A methionine at the very start of the target chain lies within the binding site, where a nanobody meets both its side chain and its backbone. The target is a protein from Bacillota containing an RNA polymerase sigma-70 region 4 domain.

Target: MDTKRAIQILSALADGVDPYTGEVLPSDGPFQEAETVRALFLAIKGLENPDIKEKKLKDKPNNAGKPWSKEEDDDLARGFDAGVTVRELSEKHGRTRGAIQTRLIRIGKIKV

Starting nanobody: EVQLVESGGGLVQAGGSLRLSCVASGITGDLIAMAWYRQPPGNERDWVATIVKSLTLYADSVKGRFTVSRDNAKNTLYLQMNSLEPEDTATYYCWDFERHIWGQGTLVTVSS

Modelled complex:
């Protein structure tokens, strides 16, 4: 499988769902343990960006929660059109990857 | 301090087998979410396999030939590599998703 499919399987398990049948997993199964669910989430993040350090992931981005200006939207659009990855845009703009993805959708650069 | 040390690499003829080991030292707790990556000469690191608890996932290029396993009593991750091909030539790294650490790597060279 490719890493996209691996992430889908891990995400289903982290949501308490069997990735092959769609059924809700047993509440006493090995993938319901808090330590294992945390490990699943960290594995998903690691497969998306294998070079990310734990300390960097825990740090609050400087601009997290701040409103988006027109100037920042234009800069985001230019970076995306130039082929800058969402990971790199997250670092450049000081915002979470989720915030970058959501904003790219809102300004019409990515389809849902 | 947690460290990962890979071993078992070497020169092998095509069709041969190798077993790689990744020994974790200085850990507190189990190895829950681990992976193998490989870096062919002059290329980027590629995902090979992931293990989370009892779940194992493999890249298409190695599925059916490689087997990942774990021995928590020895804090060791294994990669059994069978039916090796020259395209499997790379430096192999283990990765701990929870602790965000790489091993130093072990070189595998597969000759035709």
């Amino acid at each position: 499988m490719d890493t996209k499919r691996a992430i889908q399987i891990l995400s289903a398990l982290a949501d308490g769902v069997d990735p092959y049948t769609g059924e809700v997993l047993p509440s006493d199964g090995p993938f319901q343990e808090a330590e294992t669910v945390r490990a699943l989430f960290l594995a998903i993040k690691g497969l998306e960006n294998p070079d990310i350090k734990e300390k960097k992931l825990k740090d609050k981005p400087n601009n997290a929660g701040k409103p988006w200006s027109k100037e920042e939207d234009d800069d985001l659009a230019r970076g995306f059109d130039a082929g800058v990855t969402v990971r790199e845009l997250s670092e450049k703009h000081g915002r979470t990857r989720g915030a970058i993805q959501t904003r790219l959708i809102r300004i019409g650069k990515i389809k849902v | 301090e947690v460290q990962l040390v890979e071993s078992g690499g070497g020169l092998v003829q095509a069709g041969g087998s190798l077993r790689l080991s990744c020994v974790a030292s200085g850990i507190t707790g189990d190895l829950i979410a681990m992976a193998w990556y490989r870096q062919p000469p002059g290329n980027e690191r590629d995902w090979v396999a992931t293990i989370v608890k009892s779940l194992t996932l493999y890249a298409d290029s190695v599925k059916g030939r490689f087997t990942v396993s774990r021995d928590n009593a020895k804090n060791t991750l294994y990669l059994q590599m069978n039916s090796l091909e020259p395209e499997d030539t790379a430096t192999y790294y283990c990765w701990d998703f929870e602790r965000h650490i790489w091993g130093q790597g072990t070189l595998v060279t597969v000759s035709s």

All structures and binding effects here are computed, and experiments might show otherwise. Numbering is sequential along each chain, with no antibody scheme. Mutations are always in the binder, and each design is built on, and compared with, the running best.

What do K53H and R99N do to the starting design? In CDR2, K53 lies against target P30, F31 and T36 and forms a salt bridge with E33. R99, in CDR3, has no steady contact.

Prediction: The pair strongly destabilizes the complex and leaves no reliable pose. Histidine is shorter and mostly neutral, so it may forfeit the salt bridge, although R99N could contribute.

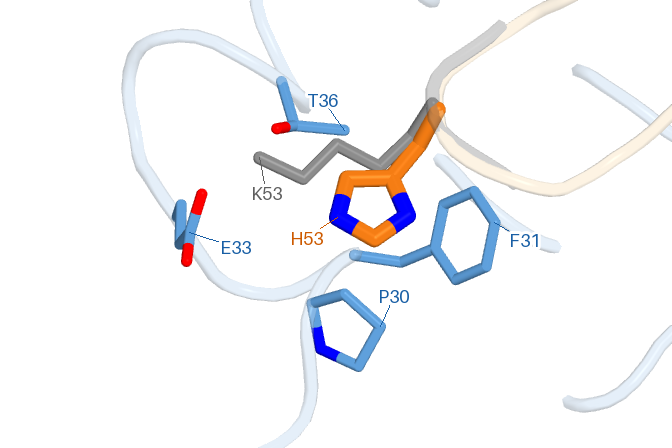
K53H near target P30, F31, E33 and T36, with the old side chain gray, the new one orange and the target's residues blue. Each close-up shows one of several predicted models, with close polar atoms joined by dashes; the discussion ignores those that don't recur across predictions.

How do E98Q and H100Y fare in CDR3? E98 rests on target A39 and L42, while H100 only grazes L42 and I52.

Prediction: They stabilize the complex and enter the running best. Q98 keeps the same partners, and Y100 brushes target K56. Shedding a charge beside nonpolar residues may help, but neither mutation is tested alone.

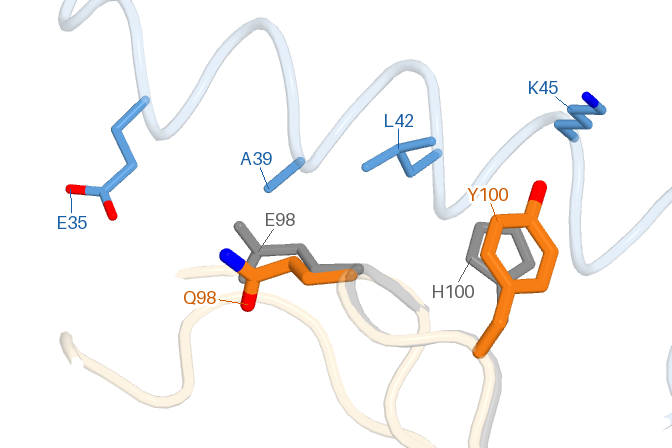
E98Q and H100Y with target E35, A39, L42 and K45.

What follows from S54T in CDR2 and W95F in CDR3? S54 just reaches target F31, and W95 just reaches target I52.

Prediction: The complex is stabilized, and both mutations carry forward. T54 lightly touches P30 and F31, while F95 has no steady partner. These faint contacts do not explain the gain.

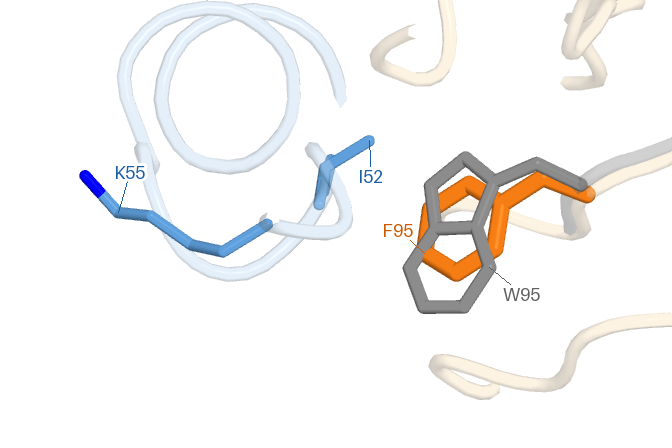
W95F with target I52 and K55.

How does CDR2 respond to V52T and T54I? V52 sits against target L10 and L40, and T54 skims P30 and F31.

Prediction: Stability falls sharply, and the model cannot place the binder with confidence. Threonine has valine's shape but would bring a hydroxyl among leucines, a plausible cost that cannot be separated from T54I.

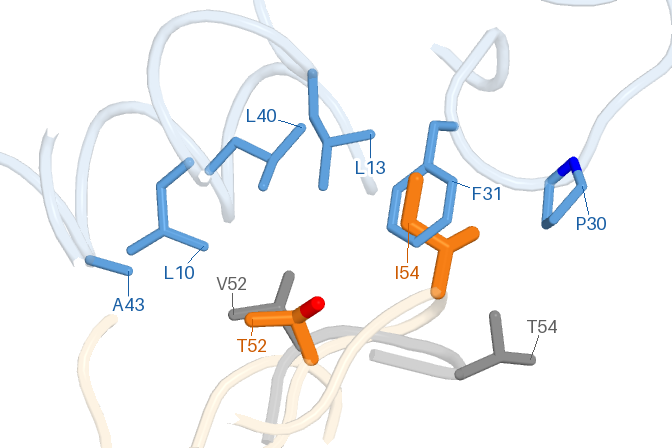
V52T and T54I near target L10, P30, F31 and L40.

What is the effect of L57R with F97M? In CDR2, L57 nestles among target M1, A6, I9 and L10. In CDR3, F97 covers target A43, G46 and L47.

Prediction: This design greatly destabilizes the complex and has no dependable pose. Arginine would put a charge in a hydrophobic patch, and methionine lacks the flat face of a ring. Either could be responsible.

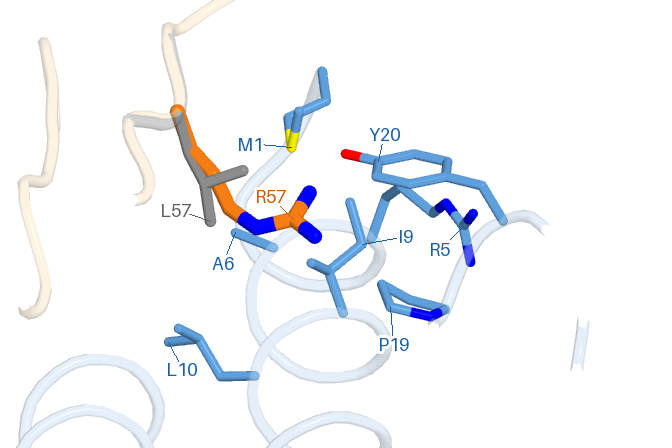
L57R near target M1, A6, I9 and L10.

Where do I32F and T54N lead? I32, in CDR1, leans on target E35, T36 and A39, while T54 lies at the edge of P30 and F31.

Prediction: They destabilize the complex severely. F32 keeps the same partners, and N54 has no steady one. V52 trades target L10 for A39, K53 loses F31, and Q98 loses A39. The bulky ring may disturb how the neighboring loops sit, though T54N could share the blame.

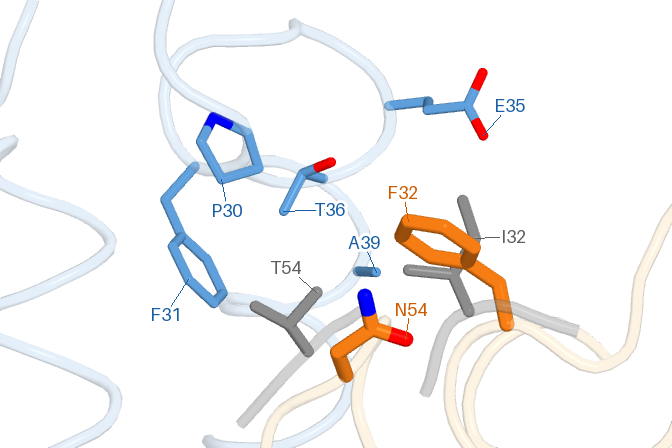
I32F and T54N with target P30, F31, E35, T36 and A39.

What happens with L57I and A59F in CDR2? L57 contacts target M1, A6, I9 and L10, and A59 grazes M1.

Prediction: The complex is destabilized. I57 retains those contacts and F59 reaches target D2, but the pose shifts and V52 leaves L10. Branching closer to the backbone at 57, or added bulk at 59, may displace the loop.

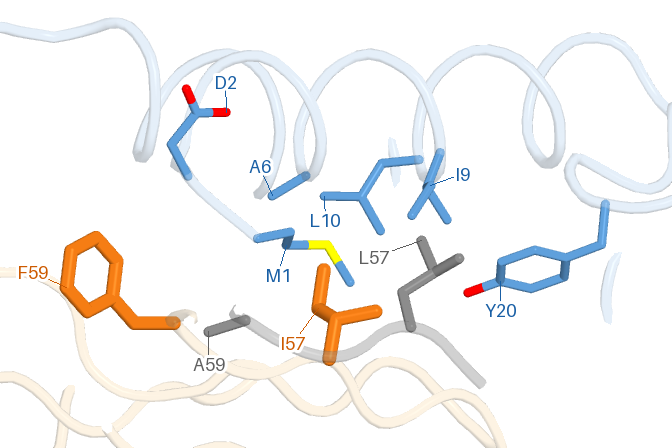
L57I and A59F with target M1, D2, A6, I9 and L10.

How about I32V with F97N? Both old residues lie along one target helix, I32 at E35, T36 and A39, and F97 at A43, G46 and L47.

Prediction: A large destabilization results, with no trustworthy pose. Valine removes just one carbon, so replacing the ring with a small polar amide seems the likelier cause.

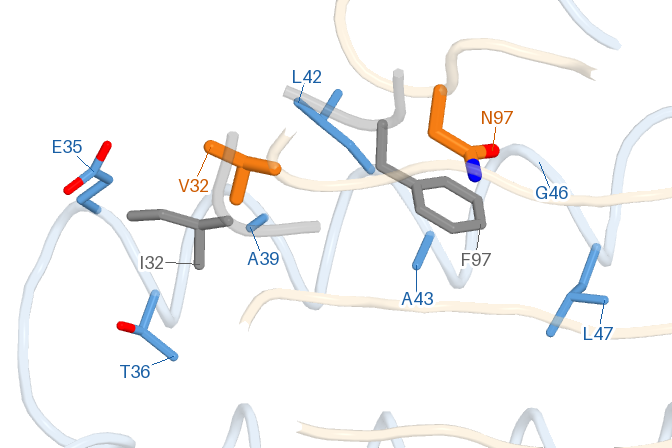
F97N and I32V with target E35, T36, A39, A43, G46 and L47.

What do I32M and V52I bring? I32 touches target E35, T36 and A39, and V52 touches L10 and L40.

Prediction: Together they destabilize the complex. Binder I52 adds target A43, and Y100 gains the target's own I52. However, M32 and binder A33 both lose A39, and L55 loses L13. A larger residue at 52 may prop neighbors off the surface, though methionine may also fit less well.

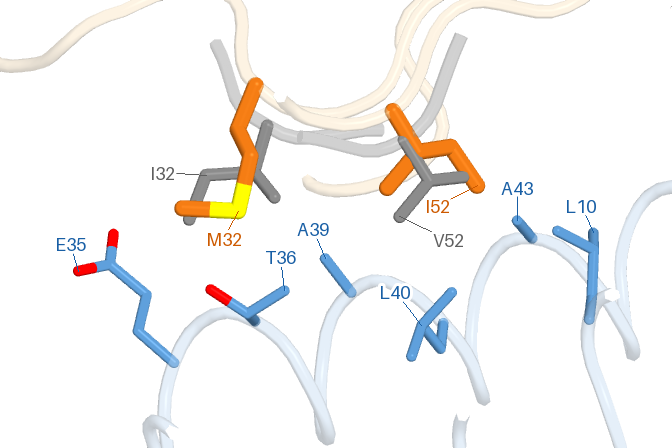
V52I and I32M with target L10, E35, T36, A39, L40 and A43.

How do I32S and F97Y compare with the running best? I32 meets target E35, T36 and A39, and the F97 ring meets A43, G46 and L47.

Prediction: They are strongly destabilizing. S32 scarcely reaches A39, and Y97 exchanges L47 for L42. V52 moves from target L10 to A39, and K53 loses P30 and F31. Serine probably leaves a gap, and tyrosine's hydroxyl may reposition the ring.

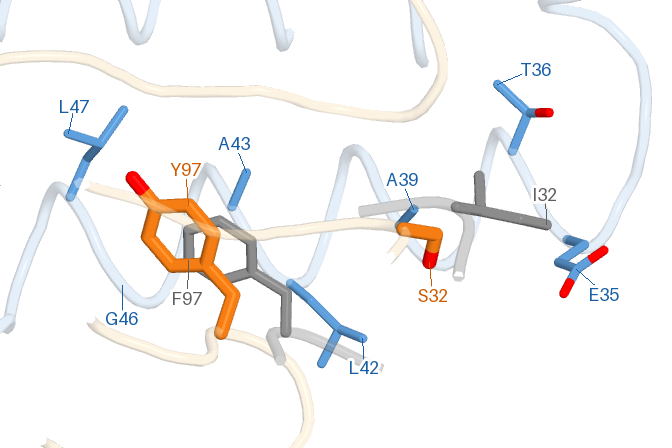
F97Y and I32S with target E35, A39, L42, A43, G46 and L47.

What comes of I32L and F95Q? I32 rests on target E35, T36 and A39, while F95 has no steady contact.

Prediction: Stability is essentially unchanged, and the running best stays. L32 holds E35 and A39, and Q95 brushes target P50. V52 gains A39, and Y100 gains E54. Leucine appears to be an adequate stand-in at 32, and a ring seems dispensable at 95.

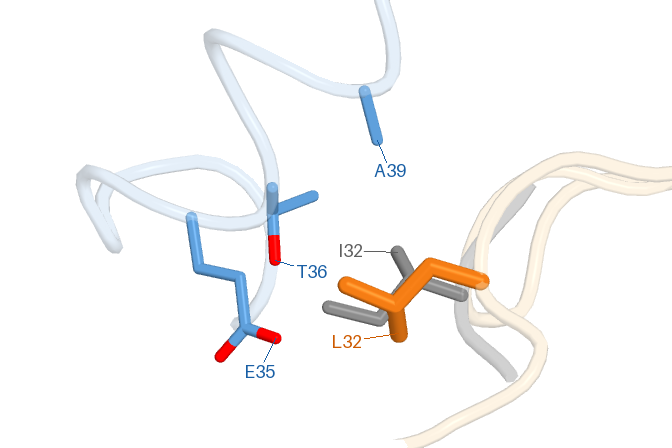
I32L with target E35, T36 and A39.

What if L57I is paired with F97A? L57 fits among target M1, A6, I9 and L10, and F97 spans A43, G46 and L47.

Prediction: The complex is heavily destabilized, with no clear pose. L57I had a milder result alongside A59F, which suggests that losing the ring does much of the damage.

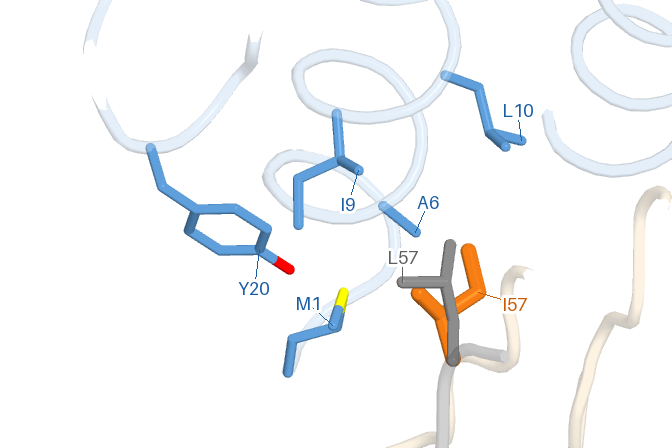
L57I with target M1, A6, I9 and L10.

How do V52I and Q98E play out? V52 abuts target L10 and L40, and Q98 abuts A39 and L42.

Prediction: They destabilize the complex. Binder I52 again adds A43, and E98 keeps its partners, but the pose shifts, K53 loses P30 and L55 loses L13. Both V52I designs lose that L13 contact, hinting at crowding. The restored charge at 98 may also cost something.

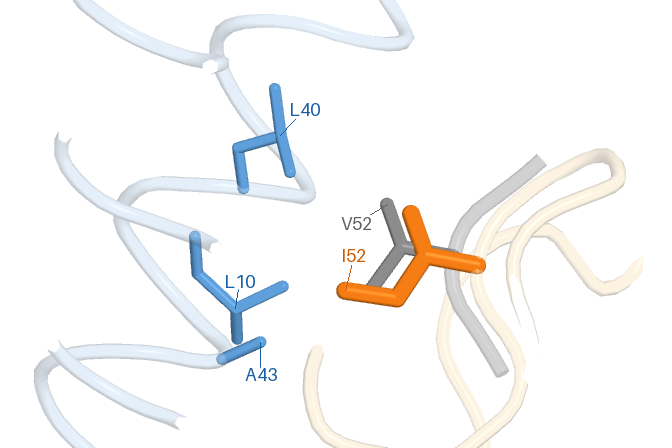
V52I with target L10, L40 and A43.

What results from I32Q with F97N? I32 lies over target E35, T36 and A39, and F97 over A43, G46 and L47.

Prediction: Destabilization is severe, and no convincing pose emerges. Both designs with F97N end this way, so the loss of the ring may suffice, leaving the effect of glutamine unknown.

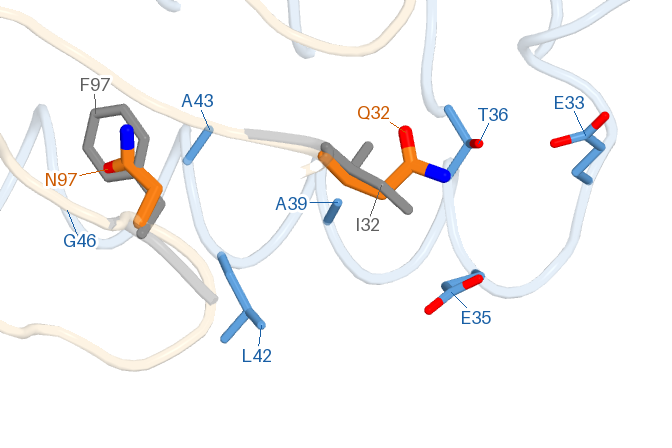
F97N and I32Q near target E35, T36, A39, A43 and G46.

What does L57I do alongside F97D? L57 adjoins target M1, A6, I9 and L10, while F97 shields A43, G46 and L47.

Prediction: This pair greatly destabilizes the complex, leaving the pose uncertain. Aspartate would cover less surface and place a charge against nonpolar residues, which is probably the main penalty.

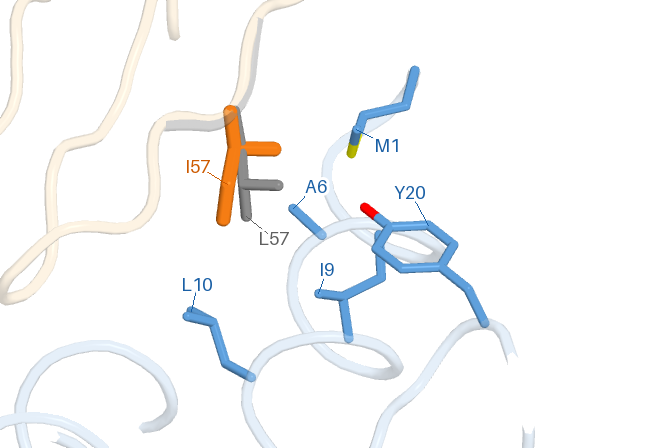
L57I near target M1, A6, I9 and L10.

How does CDR2 take T50V and L55A? T50 grazes target L47, and L55 contacts L13 and F31.

Prediction: The mutations stabilize the complex and join the running best. V50 still grazes L47, and A55 keeps only F31. Binder W47 gains a hydrogen bond to target T3 and V52 gains A39, while D60 loses its backbone-to-backbone bond with M1. Valine may suit the nonpolar surroundings, or alanine may let the loop settle, but their shares are unknown.

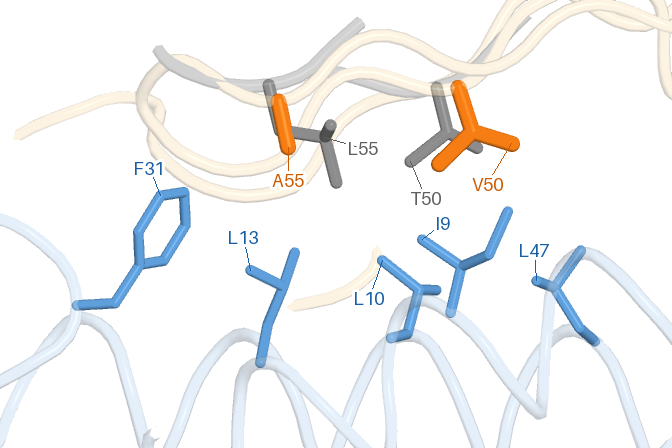
L55A and T50V with target I9, L10, L13, F31 and L47.

That design is the best overall. With T50V, S54T, L55A, W95F, E98Q and H100Y, it is predicted to form a far more stable complex than the starting nanobody.

Final nanobody: EVQLVESGGGLVQAGGSLRLSCVASGITGDLIAMAWYRQPPGNERDWVAVIVKTATLYADSVKGRFTVSRDNAKNTLYLQMNSLEPEDTATYYCFDFQRYIWGQGTLVTVSS

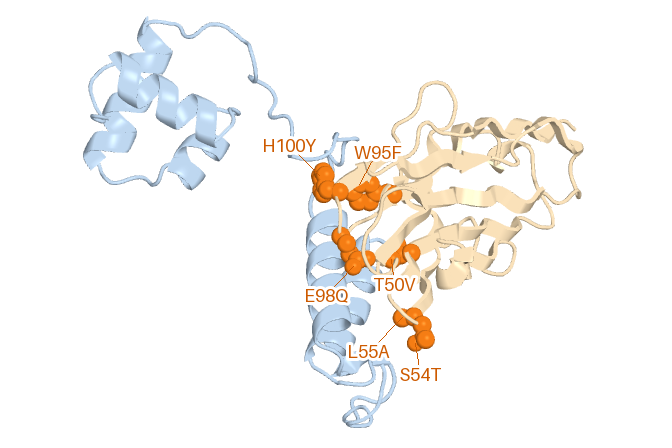
The final complex, with the target pale blue, the binder pale orange and mutated side chains as orange spheres.

The predictions favor a binder that covers the target's hydrophobic helices with closely fitting side chains, though paired mutations make each position's role an inference. They favor phenylalanine at 97 over target A43, G46 and L47, leucine at 57 against M1, A6, I9 and L10, valine at 52 against L10 and L40, and isoleucine or leucine at 32 beside E35 and A39. Lysine at 53 supplies the salt bridge to target E33. Binder W47, Y58 and D60, never varied, hold the target's N-terminus, while Y37, F95, Y100 and W102 gather around target I52 in the final model.

The retained gains come largely from the margins, with valine at 50, threonine at 54, alanine at 55 and neutral glutamine at 98. The predictions argue against polar or charged replacements at 52, 57 and 97, extra bulk at 52, a ring or a tiny side chain at 32, and giving up K53 or F97.